# Interface mutations in a minibinder against DNA-(apurinic or apyrimidinic site) lyase

A tyrosine near the start of a helix, just after an asparagine and an isoleucine, marked the site studied on DNA-(apurinic or apyrimidinic site) lyase, a DNA repair enzyme. Around it lay glycine-rich loops, a second helix and strands bearing charged side chains. All structures were computed, and outcomes reflect predicted interface quality rather than measured affinity.

Target sequence: MELARFVSLFRGRKTPIKSALLNQKLLSGVGNIYADESLFRALVRPRRRAASMTRDQLGRLYQAVQEVLKEAIALGGSSISDYVDSDGEEGFFQLQHRVYGREGEPCLVCKAPVKRVVIAGRSAHYCPKCQK

Starting binder, 66 residues: QISEELISRFARMFERMKEFLKENGPEGFAKFFGKDNFKNDPEKSEEFAADFLEDHRYLLFFLRSQ

Predicted starting complex, target first:
């Protein structure tokens, strides 16, 4: 999907940007974990209304989504033959979340406590200092 | 580039994730596929397991539709 197409998906949408990302009819492939991780990289809060996003902010979100999905695909593809690849104490090959499931923990960038809210029945995790 | 081989590997990984959840429960799943800090919190473990499988189900569907 090209950037211009991605930007057009959110035009006029009053819903939170996270809810728009999760809408598989609008954009397929992004679930609850990768929505949070993408929004963190793009420095956008999950409750931000999709229609309020500037073209520059949507450009950063576009790149963040592509990066996060590319990393997820690479991890899944590389781990198929052995889920216990070193000593059996590590999780799925160093799966690293920057905000997901980390409420109350320090942001890896600015150390502010990660926050958790509920948006349309789904958990959302974000850094209140880094994300606007 | 998304190859048929990559899609097949991803599909097999996804099936093994589902099998692992059935065999080990949410806390074992969170320990293996997430971080140890989820393993002693049943609510977080259940939420993570559900979200992780959903994310990868959506991703597999996306890959097959390309």
């Amino acid at each position: 999907m090209e950037l211009a197409r991605f930007v057009s998906l959110f035009r006029g949408r009053k819903t939170p940007i996270k809810s728009a990302l999760l809408n598989q009819k609008l954009l397929s492939g992004v679930g609850n974990i990768y929505a949070d991780e993408s929004l963190f990289r793009a420095l956008v809060r999950p409750r931000r209304r999709a229609a309020s996003m500037t073209r520059d902010q949507l450009g950063r979100l576009y790149q963040a989504v592509q990066e996060v999905l590319k990393e997820a695909i690479a991890l899944g593809g590389s781990s198929i033959s052995d889920y216990v690849d070193s000593d059996g104490e590590e999780g799925f090959f160093q799966l690293q979340h920057r905000v997901y499931g980390r409420e109350g923990e320090p942001c890896l960038v600015c150390k502010a406590p990660v926050k958790r809210v509920v948006i349309a029945g789904r958990s959302a995790h974000y850094c209140p200092k880094c994300q606007k | 580039q998304i190859s048929e081989e990559l899609i097949s590997r991803f599909a097999r990984m996804f099936e093994r994730m589902k099998e692992f959840l059935k065999e080990n429960g949410p806390e074992g799943f969170a320990k293996f596929f997430g971080k140890d800090n989820f393993k002693n919190d049943p609510e977080k473990s259940e939420e993570f397991a559900a979200d992780f499988l959903e994310d990868h189900r959506y991703l597999l569907f996306f890959l097959r539709s390309q």

Each mutant was built on and compared with the reference, the best design up to that point, initially the starting binder. Mutated residues always belong to the binder, and the partners they contact belong to the target.

## The middle of helix 3 and its surroundings

Mutant 1 changed Phe52 to Leu and Asp55 to Trp. Phe52 had rested against Ile33 and Leu95, while Asp55 had hydrogen-bonded to the backbone of Asn32, Ile33 and Tyr34. Predicted binding was essentially unchanged. Leu52 kept only Ile33, and Trp55 lay against Tyr34 and Ala72, so new nonpolar contact may have offset the lost hydrogen bonds.

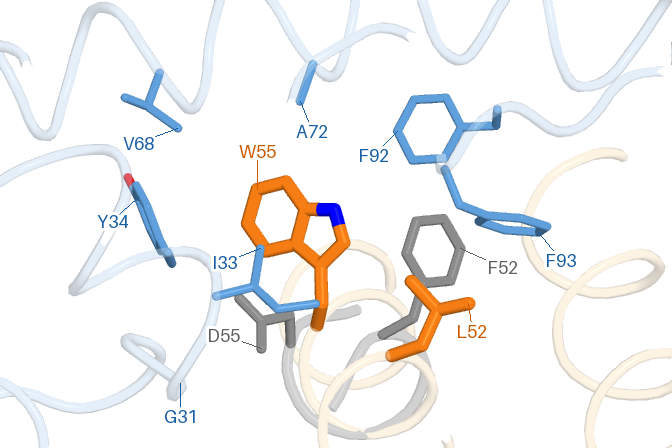
Asp55 to Trp and Phe52 to Leu, with old side chains in gray, new ones in orange and target residues, including Ile33, Tyr34 and Ala72, in blue. Throughout, dashed lines are the polar contacts of just the one model drawn; the description keeps to bonds found in a majority of the models.

Mutant 2 combined Glu54 to Tyr, Asp55 to Tyr and Leu59 to Phe. Glu54 had formed a salt bridge with Arg122, Asp55 had held the target backbone, and Leu59 had touched Leu69, Ala72 and Ile73. The result was a far poorer predicted binder. Phe59 retained those partners, but Tyr54 found none and Tyr55 made no hydrogen bonds. Removing neighboring acidic anchors together was probably costly.

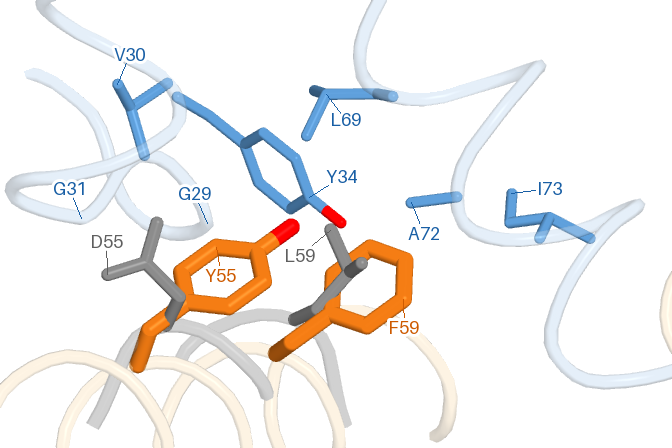
Asp55 to Tyr and Leu59 to Phe near target Gly31, Tyr34, Leu69 and Ile73.

Mutant 3 changed Lys31, which had no stable partner, to Pro, and Asp51 to Trp. Asp51 had hydrogen-bonded to Asn32 and Tyr100 and paired with Arg122. These mutations were predicted to diminish binding sharply. Trp51 lay among Asn32, Ile33 and Arg122 without those polar bonds, suggesting that bulk could not replace a carboxylate. Pro31 reached Tyr83 but may also have strained helix 2.

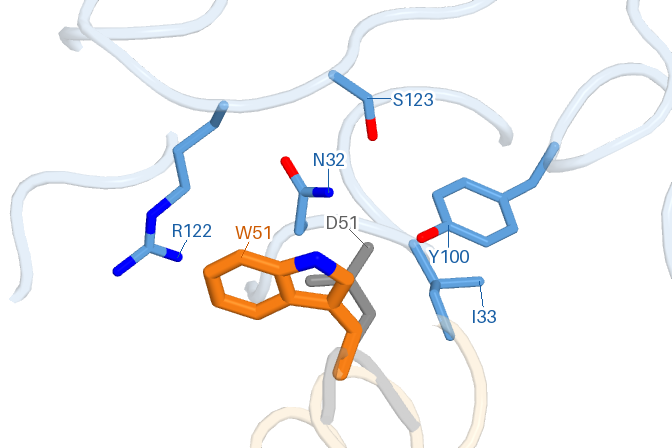
Asp51 to Trp beside target Asn32, Tyr100 and Arg122.

In mutant 4, Phe14 to Val and Arg16 to Val, both at positions without lasting target contact, accompanied Asp55 to Met at the backbone-binding position. It was a poorer predicted binder. The binder shifted on the target, with Val16 meeting Tyr83 and Met55 touching Ile33 and Tyr34. Methionine's inability to replace the aspartate's hydrogen bonds may have contributed.

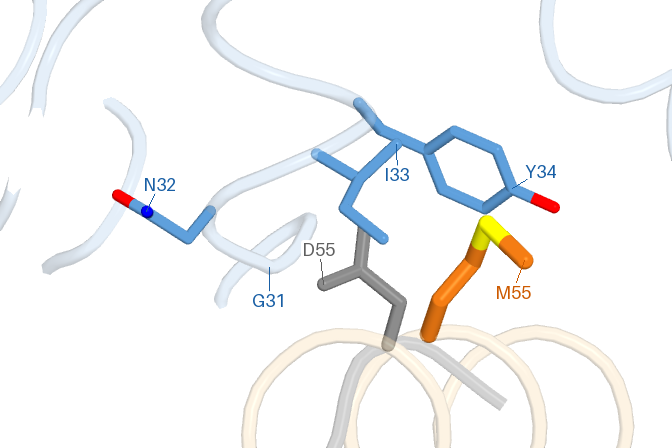
Asp55 to Met beside target residues Gly31 to Tyr34.

Mutant 5 carried Asp51 to Ile, Glu54 to Leu and Leu59 to Ala, replacing both partners of Arg122 and the side chain facing Leu69, Ala72 and Ile73. Predicted binding fell steeply. Ile51 touched only Ile33, Leu54 had no partner and Ala59 merely grazed Gly29. Charge pairing and hydrophobic contact vanished together, so their costs could not be separated.

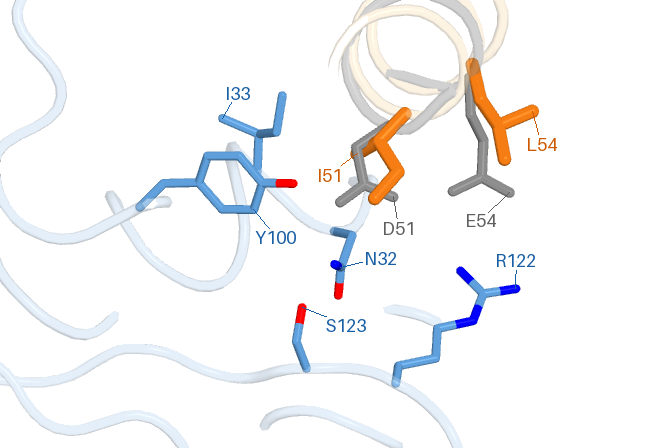
Asp51 to Ile and Glu54 to Leu near target Asn32, Tyr100 and Arg122.

## Helix 1 and the neighboring face of helix 3

Mutant 6 changed Arg9 to Trp, Met13 to Lys and Asp55 to Tyr. Arg9 had touched Gly77, Met13 had touched Gly76 and Ile80, and Asp55 had bonded to the backbone around Ile33. The combination was predicted to diminish binding. Trp9 and Lys13 both reached Phe92, and Tyr55 met Ile33, Tyr34 and Leu95. The binder had moved, possibly to accommodate the new rings, and its Phe32 lost Tyr83 and Val84.

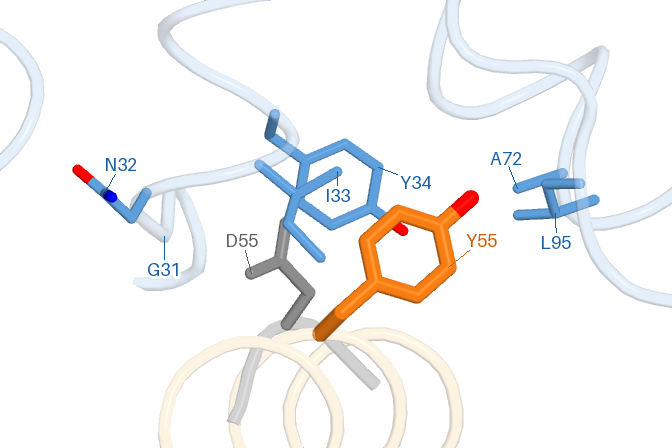
Asp55 to Tyr near target Ile33, Tyr34 and Leu95.

Mutant 7 comprised Ser8 to Glu, Arg9 to Ile and His56 to Phe. Ser8 had lacked a partner, Arg9 had met Gly77, and His56 had hydrogen-bonded to Tyr34. Predicted binding stayed about level. None of the new side chains held a steady contact, which suggested that the old interactions were dispensable or were offset by small adjustments elsewhere.

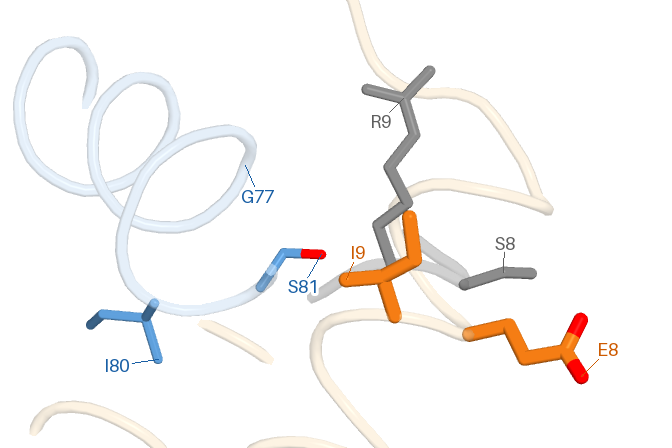
Arg9 to Ile and Ser8 to Glu near target Gly77, Ile80 and Ser81.

Mutant 8 joined Arg16 to Ala, Phe48 to Met and Glu54 to Lys. Arg16 had been unengaged, Phe48 had covered Ile33 and Leu95, and Glu54 had paired with Arg122. A poorer predicted binder resulted. Although Ala16 met Tyr83 and Phe92, Met48 only brushed Tyr100, and Lys54 placed a positive charge beside Arg122. Both repulsion and lost aromatic packing were plausible causes.

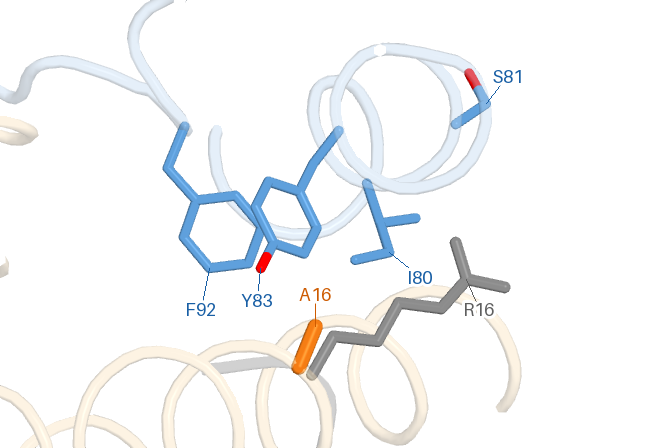
Arg16 to Ala near target Ile80, Tyr83 and Phe92.

Mutant 9 changed Met13, which lay against Gly76 and Ile80, to Asn, and Asp55, bonded to the backbone from Asn32 to Tyr34, to Ser. The pair was predicted to boost binding, and this mutant became the reference. Asn13 hydrogen-bonded to the backbone of Gly76 and Ser78, Ser55 sat against Tyr34, and the binder's Glu54 gained a bond to the Asn32 backbone. An amide suits exposed backbone, and the small serine may have let helix 3 settle, but neither mutation was tested alone.

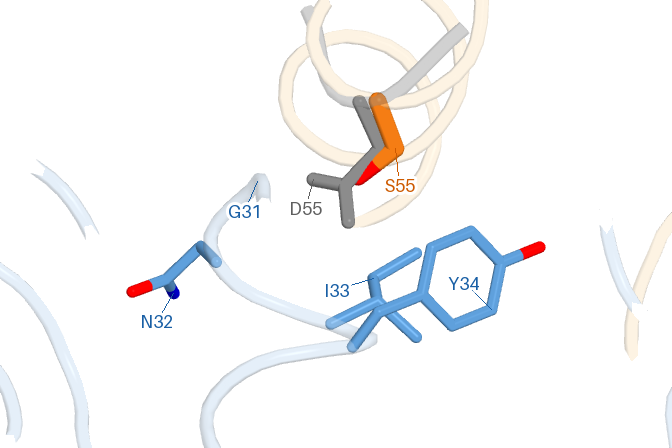
Asp55 to Ser beside target Asn32, Ile33 and Tyr34.

## The far end of helix 3

Mutant 10 introduced Ser55 to Leu, Tyr58 to Phe and Leu59 to Pro. Ser55 had touched Tyr34, Tyr58 had lain over Gln24, Gly29 and Gly31, and Leu59 had spanned Gly29, Tyr34, Leu69, Ala72 and Ile73. It was a much poorer predicted binder. The pose changed: Leu55 stayed on Tyr34, Phe58 moved toward Leu69, and Pro59 kept only Tyr34 and Ile73. Proline lacks the amide hydrogen needed within a helix and probably distorted this one.

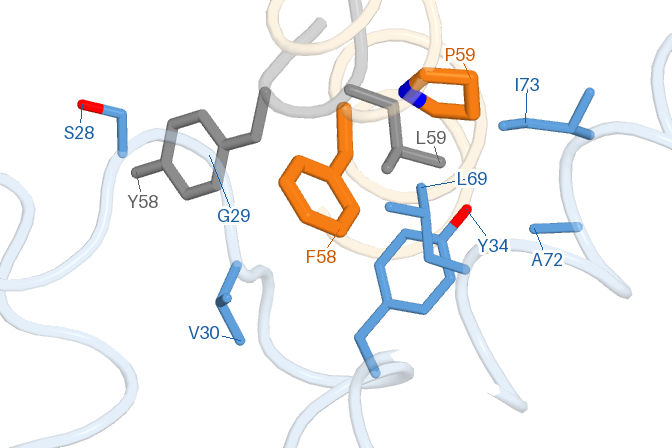
Leu59 to Pro and Tyr58 to Phe near target Gly29, Tyr34, Leu69 and Ile73.

## Helix 2 and the near end of helix 3

Mutant 11 changed Phe32, which touched Tyr83 and Ser86, to Tyr, and Asp51, the partner of Asn32, Tyr100 and Arg122, to Gly. Together they were predicted to diminish binding greatly. Tyr32 gained a hydrogen bond to the Phe92 backbone, whereas Gly51 made only glancing contact with Ile33 and Tyr100. Loss of the Asp51 network again seemed the likelier cause, perhaps compounded by glycine's low helix propensity.

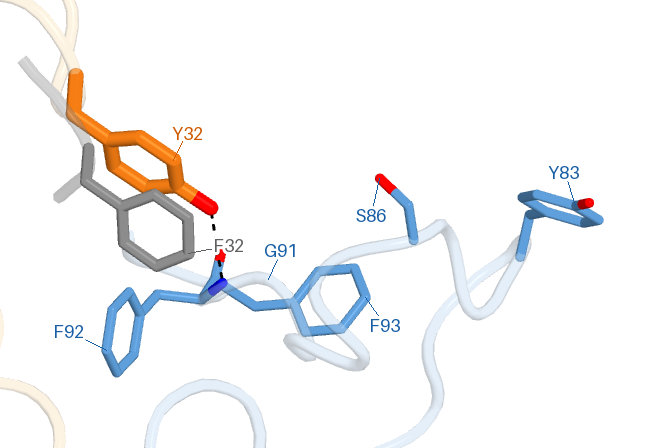
Phe32 to Tyr near target Tyr83, Ser86 and Phe92.

Mutant 12 contained Lys31 to Tyr, Phe48 to Leu and Glu54 to Thr. Lys31 had skimmed Glu90, Phe48 had covered Ile33 and Leu95, and Glu54 had engaged Arg122 and the Asn32 backbone. Predicted binding declined. Tyr31 had no partner, while Leu48 and Thr54 scarcely reached Tyr100 and Arg122, respectively. Like methionine before it, leucine apparently could not stand in for the ring at position 48.

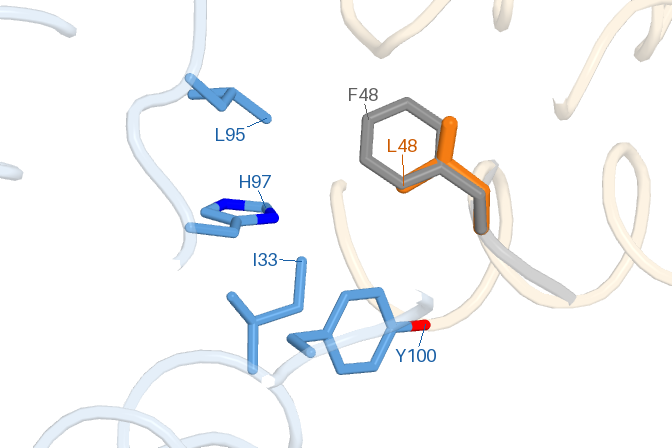
Phe48 to Leu near target Ile33, Leu95 and Tyr100.

Mutant 13 changed the unengaged Arg12 to Glu, and Phe32, next to Tyr83 and Ser86, to Leu. It was neither a better nor a poorer predicted binder. Glu12 remained free and Leu32 kept Tyr83, suggesting that this edge did not require an aromatic side chain.

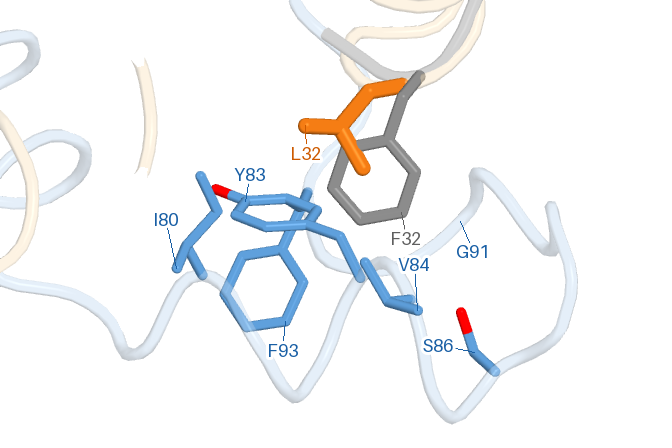
Phe32 to Leu near target Tyr83, Val84 and Ser86.

Mutant 14 combined Lys44 to Tyr, Glu54 to Asp and Phe62 to Gln. Lys44 had bound Glu103 and the Gly101 backbone, Glu54 had bound Arg122 and the Asn32 backbone, and Phe62 had covered Ser28 and Gly29. Predicted binding dropped a long way. Tyr44 reached Arg116 and His125 but gave up the salt bridge, and Gln62 kept only Gly29. Asp54 had no stable partner, implying that this position needed length as well as charge.

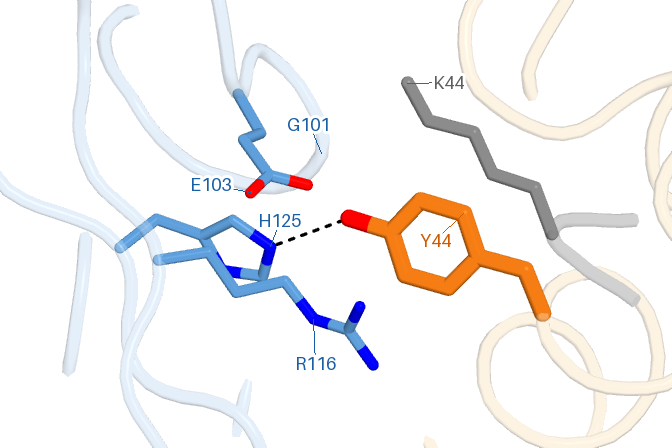
Lys44 to Tyr among target Gly101, Glu103, Arg116 and His125.

Mutant 15 carried Gly34 to Met, Asn37 to Arg and Lys44 to Arg. Gly34 had grazed Gln94, Asn37 had hydrogen-bonded to Glu105, and Lys44 had held Gly101 and Glu103. This was a better predicted binder and became the reference. Met34 lay against Leu95 and His97, Arg37 formed a salt bridge with Glu105, and Arg44 kept Glu103 while hydrogen-bonding to His125. These gains apparently outweighed the like charges of the target's nearby Arg102 and Arg116, although no single mutation could be credited.

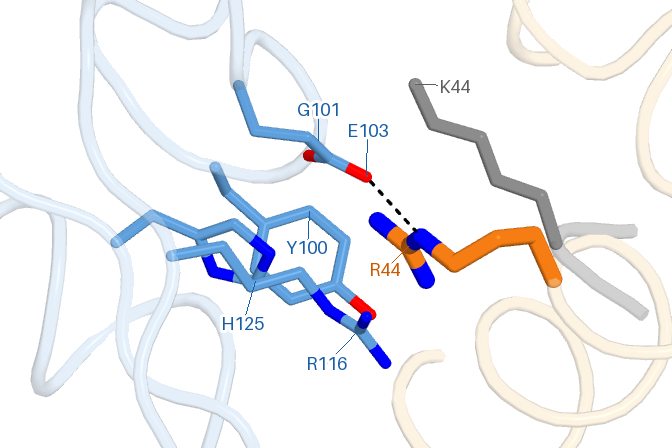
Lys44 to Arg among target Gly101, Glu103, Arg116 and His125.

## Contacts with the target's glycine-containing loops

Mutant 16 changed Leu59 to Ala and Phe62 to Leu. Leu59 had nestled among Tyr34, Leu69, Ala72 and Ile73, and Phe62 had covered Ser28 and Gly29. The mutations were predicted to diminish binding. Ala59 only brushed Ile73 and Leu62 lost Ser28, so the smaller side chains probably left this surface underfilled.

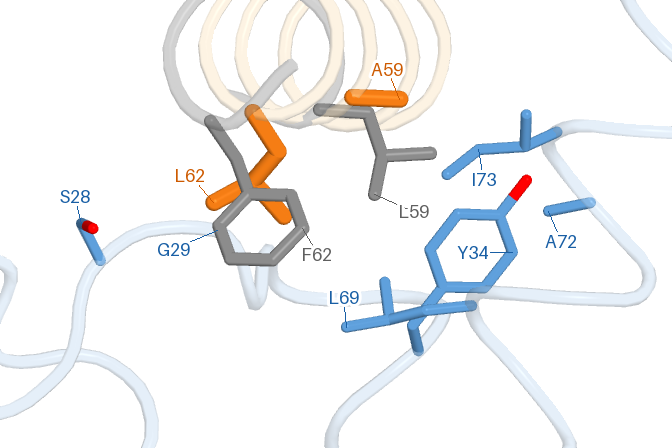
Leu59 to Ala and Phe62 to Leu near target Ser28, Gly29, Leu69 and Ile73.

Mutant 17 comprised Lys35 to Tyr, Phe38 to Thr and Asp51 to Thr. Lys35 had touched Gln94, Phe38 had touched Gly101, and Asp51 had bonded to Asn32, Tyr100 and Arg122. It was a poorer predicted binder. Tyr35 added a hydrogen bond to Gln96, but Thr38 lost contact. Thr51 preserved the packing without the polar bonds, again suggesting that shape alone was insufficient there.

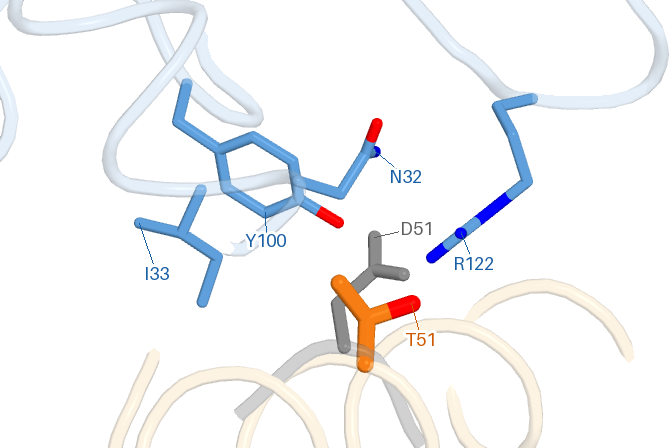
Asp51 to Thr beside target Asn32, Ile33, Tyr100 and Arg122.

Mutant 18 changed Arg16 to Leu, Arg37 to Lys and Tyr58 to Phe. Arg16 had skimmed Ile80 and Ser81, Arg37 had lain along Gly101 and Arg102 while pairing with Glu105, and Tyr58 had covered Gln24, Gly29 and Gly31. Predicted binding weakened. Leu16 met Ile80 and Ser81 more fully, Lys37 kept the salt bridge but not the packing, and Phe58 slid toward Val30 and Leu69. The binder's Ser55 also lost its hydrogen bonds to the target backbone. These contacts did not single out a cause.

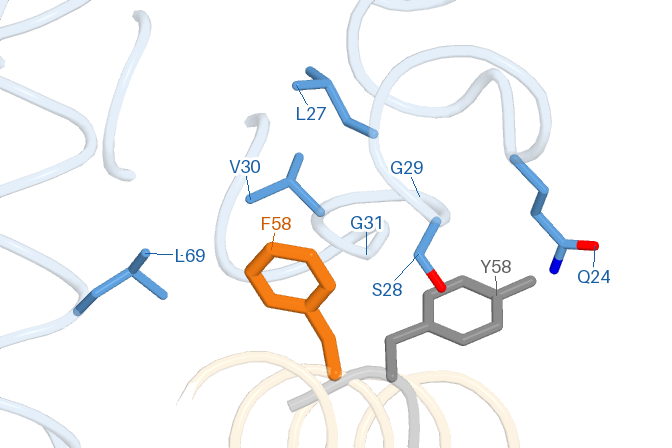
Tyr58 to Phe near target Gln24, Gly29, Val30 and Leu69.

## The interface as a whole

Mutant 15 was the best design overall and a better predicted binder than the start, with a confidently modelled interface. It carried Met13 to Asn, Gly34 to Met, Asn37 to Arg, Lys44 to Arg and Asp55 to Ser.

Final binder sequence: QISEELISRFARNFERMKEFLKENGPEGFAKFFMKDRFKNDPERSEEFAADFLESHRYLLFFLRSQ

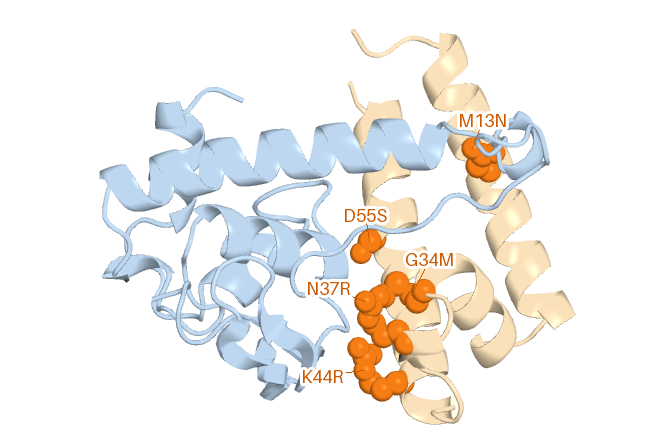
The final complex, with the target in pale blue, the binder in pale orange and side chains that differ from the start as orange spheres.

Because mutations came in groups, the preferences at individual positions remained inferences. The predictions favored an acidic center on helix 3, with the binder's Asp51 engaging the target's Asn32, Tyr100 and Arg122, and the binder's Glu54 also reaching Arg122. Every mutant that replaced either was a poorer predicted binder. Nonpolar contacts flanked this center: the binder's Phe48 by the target's Leu95 and Tyr100, Leu59 by the target's Tyr34 and Ile73, and the rings of Tyr58 and Phe62 over the target's Gly29 loop.

The predictions also favored the binder's Asn13 and Ser55 as small polar partners for exposed target backbone, Met34 against the target's Leu95 and His97, and arginines at binder positions 37 and 44 facing the target's Glu105 and Glu103. Some changes at binder positions 8, 9, 12, 32, 52 and 56 were tolerated. The predictions argued against removing or shortening the central acids, placing a positive charge beside the target's Arg122, shrinking the hydrophobic side chains at binder positions 48, 59 and 62, and putting proline or glycine within helix 3.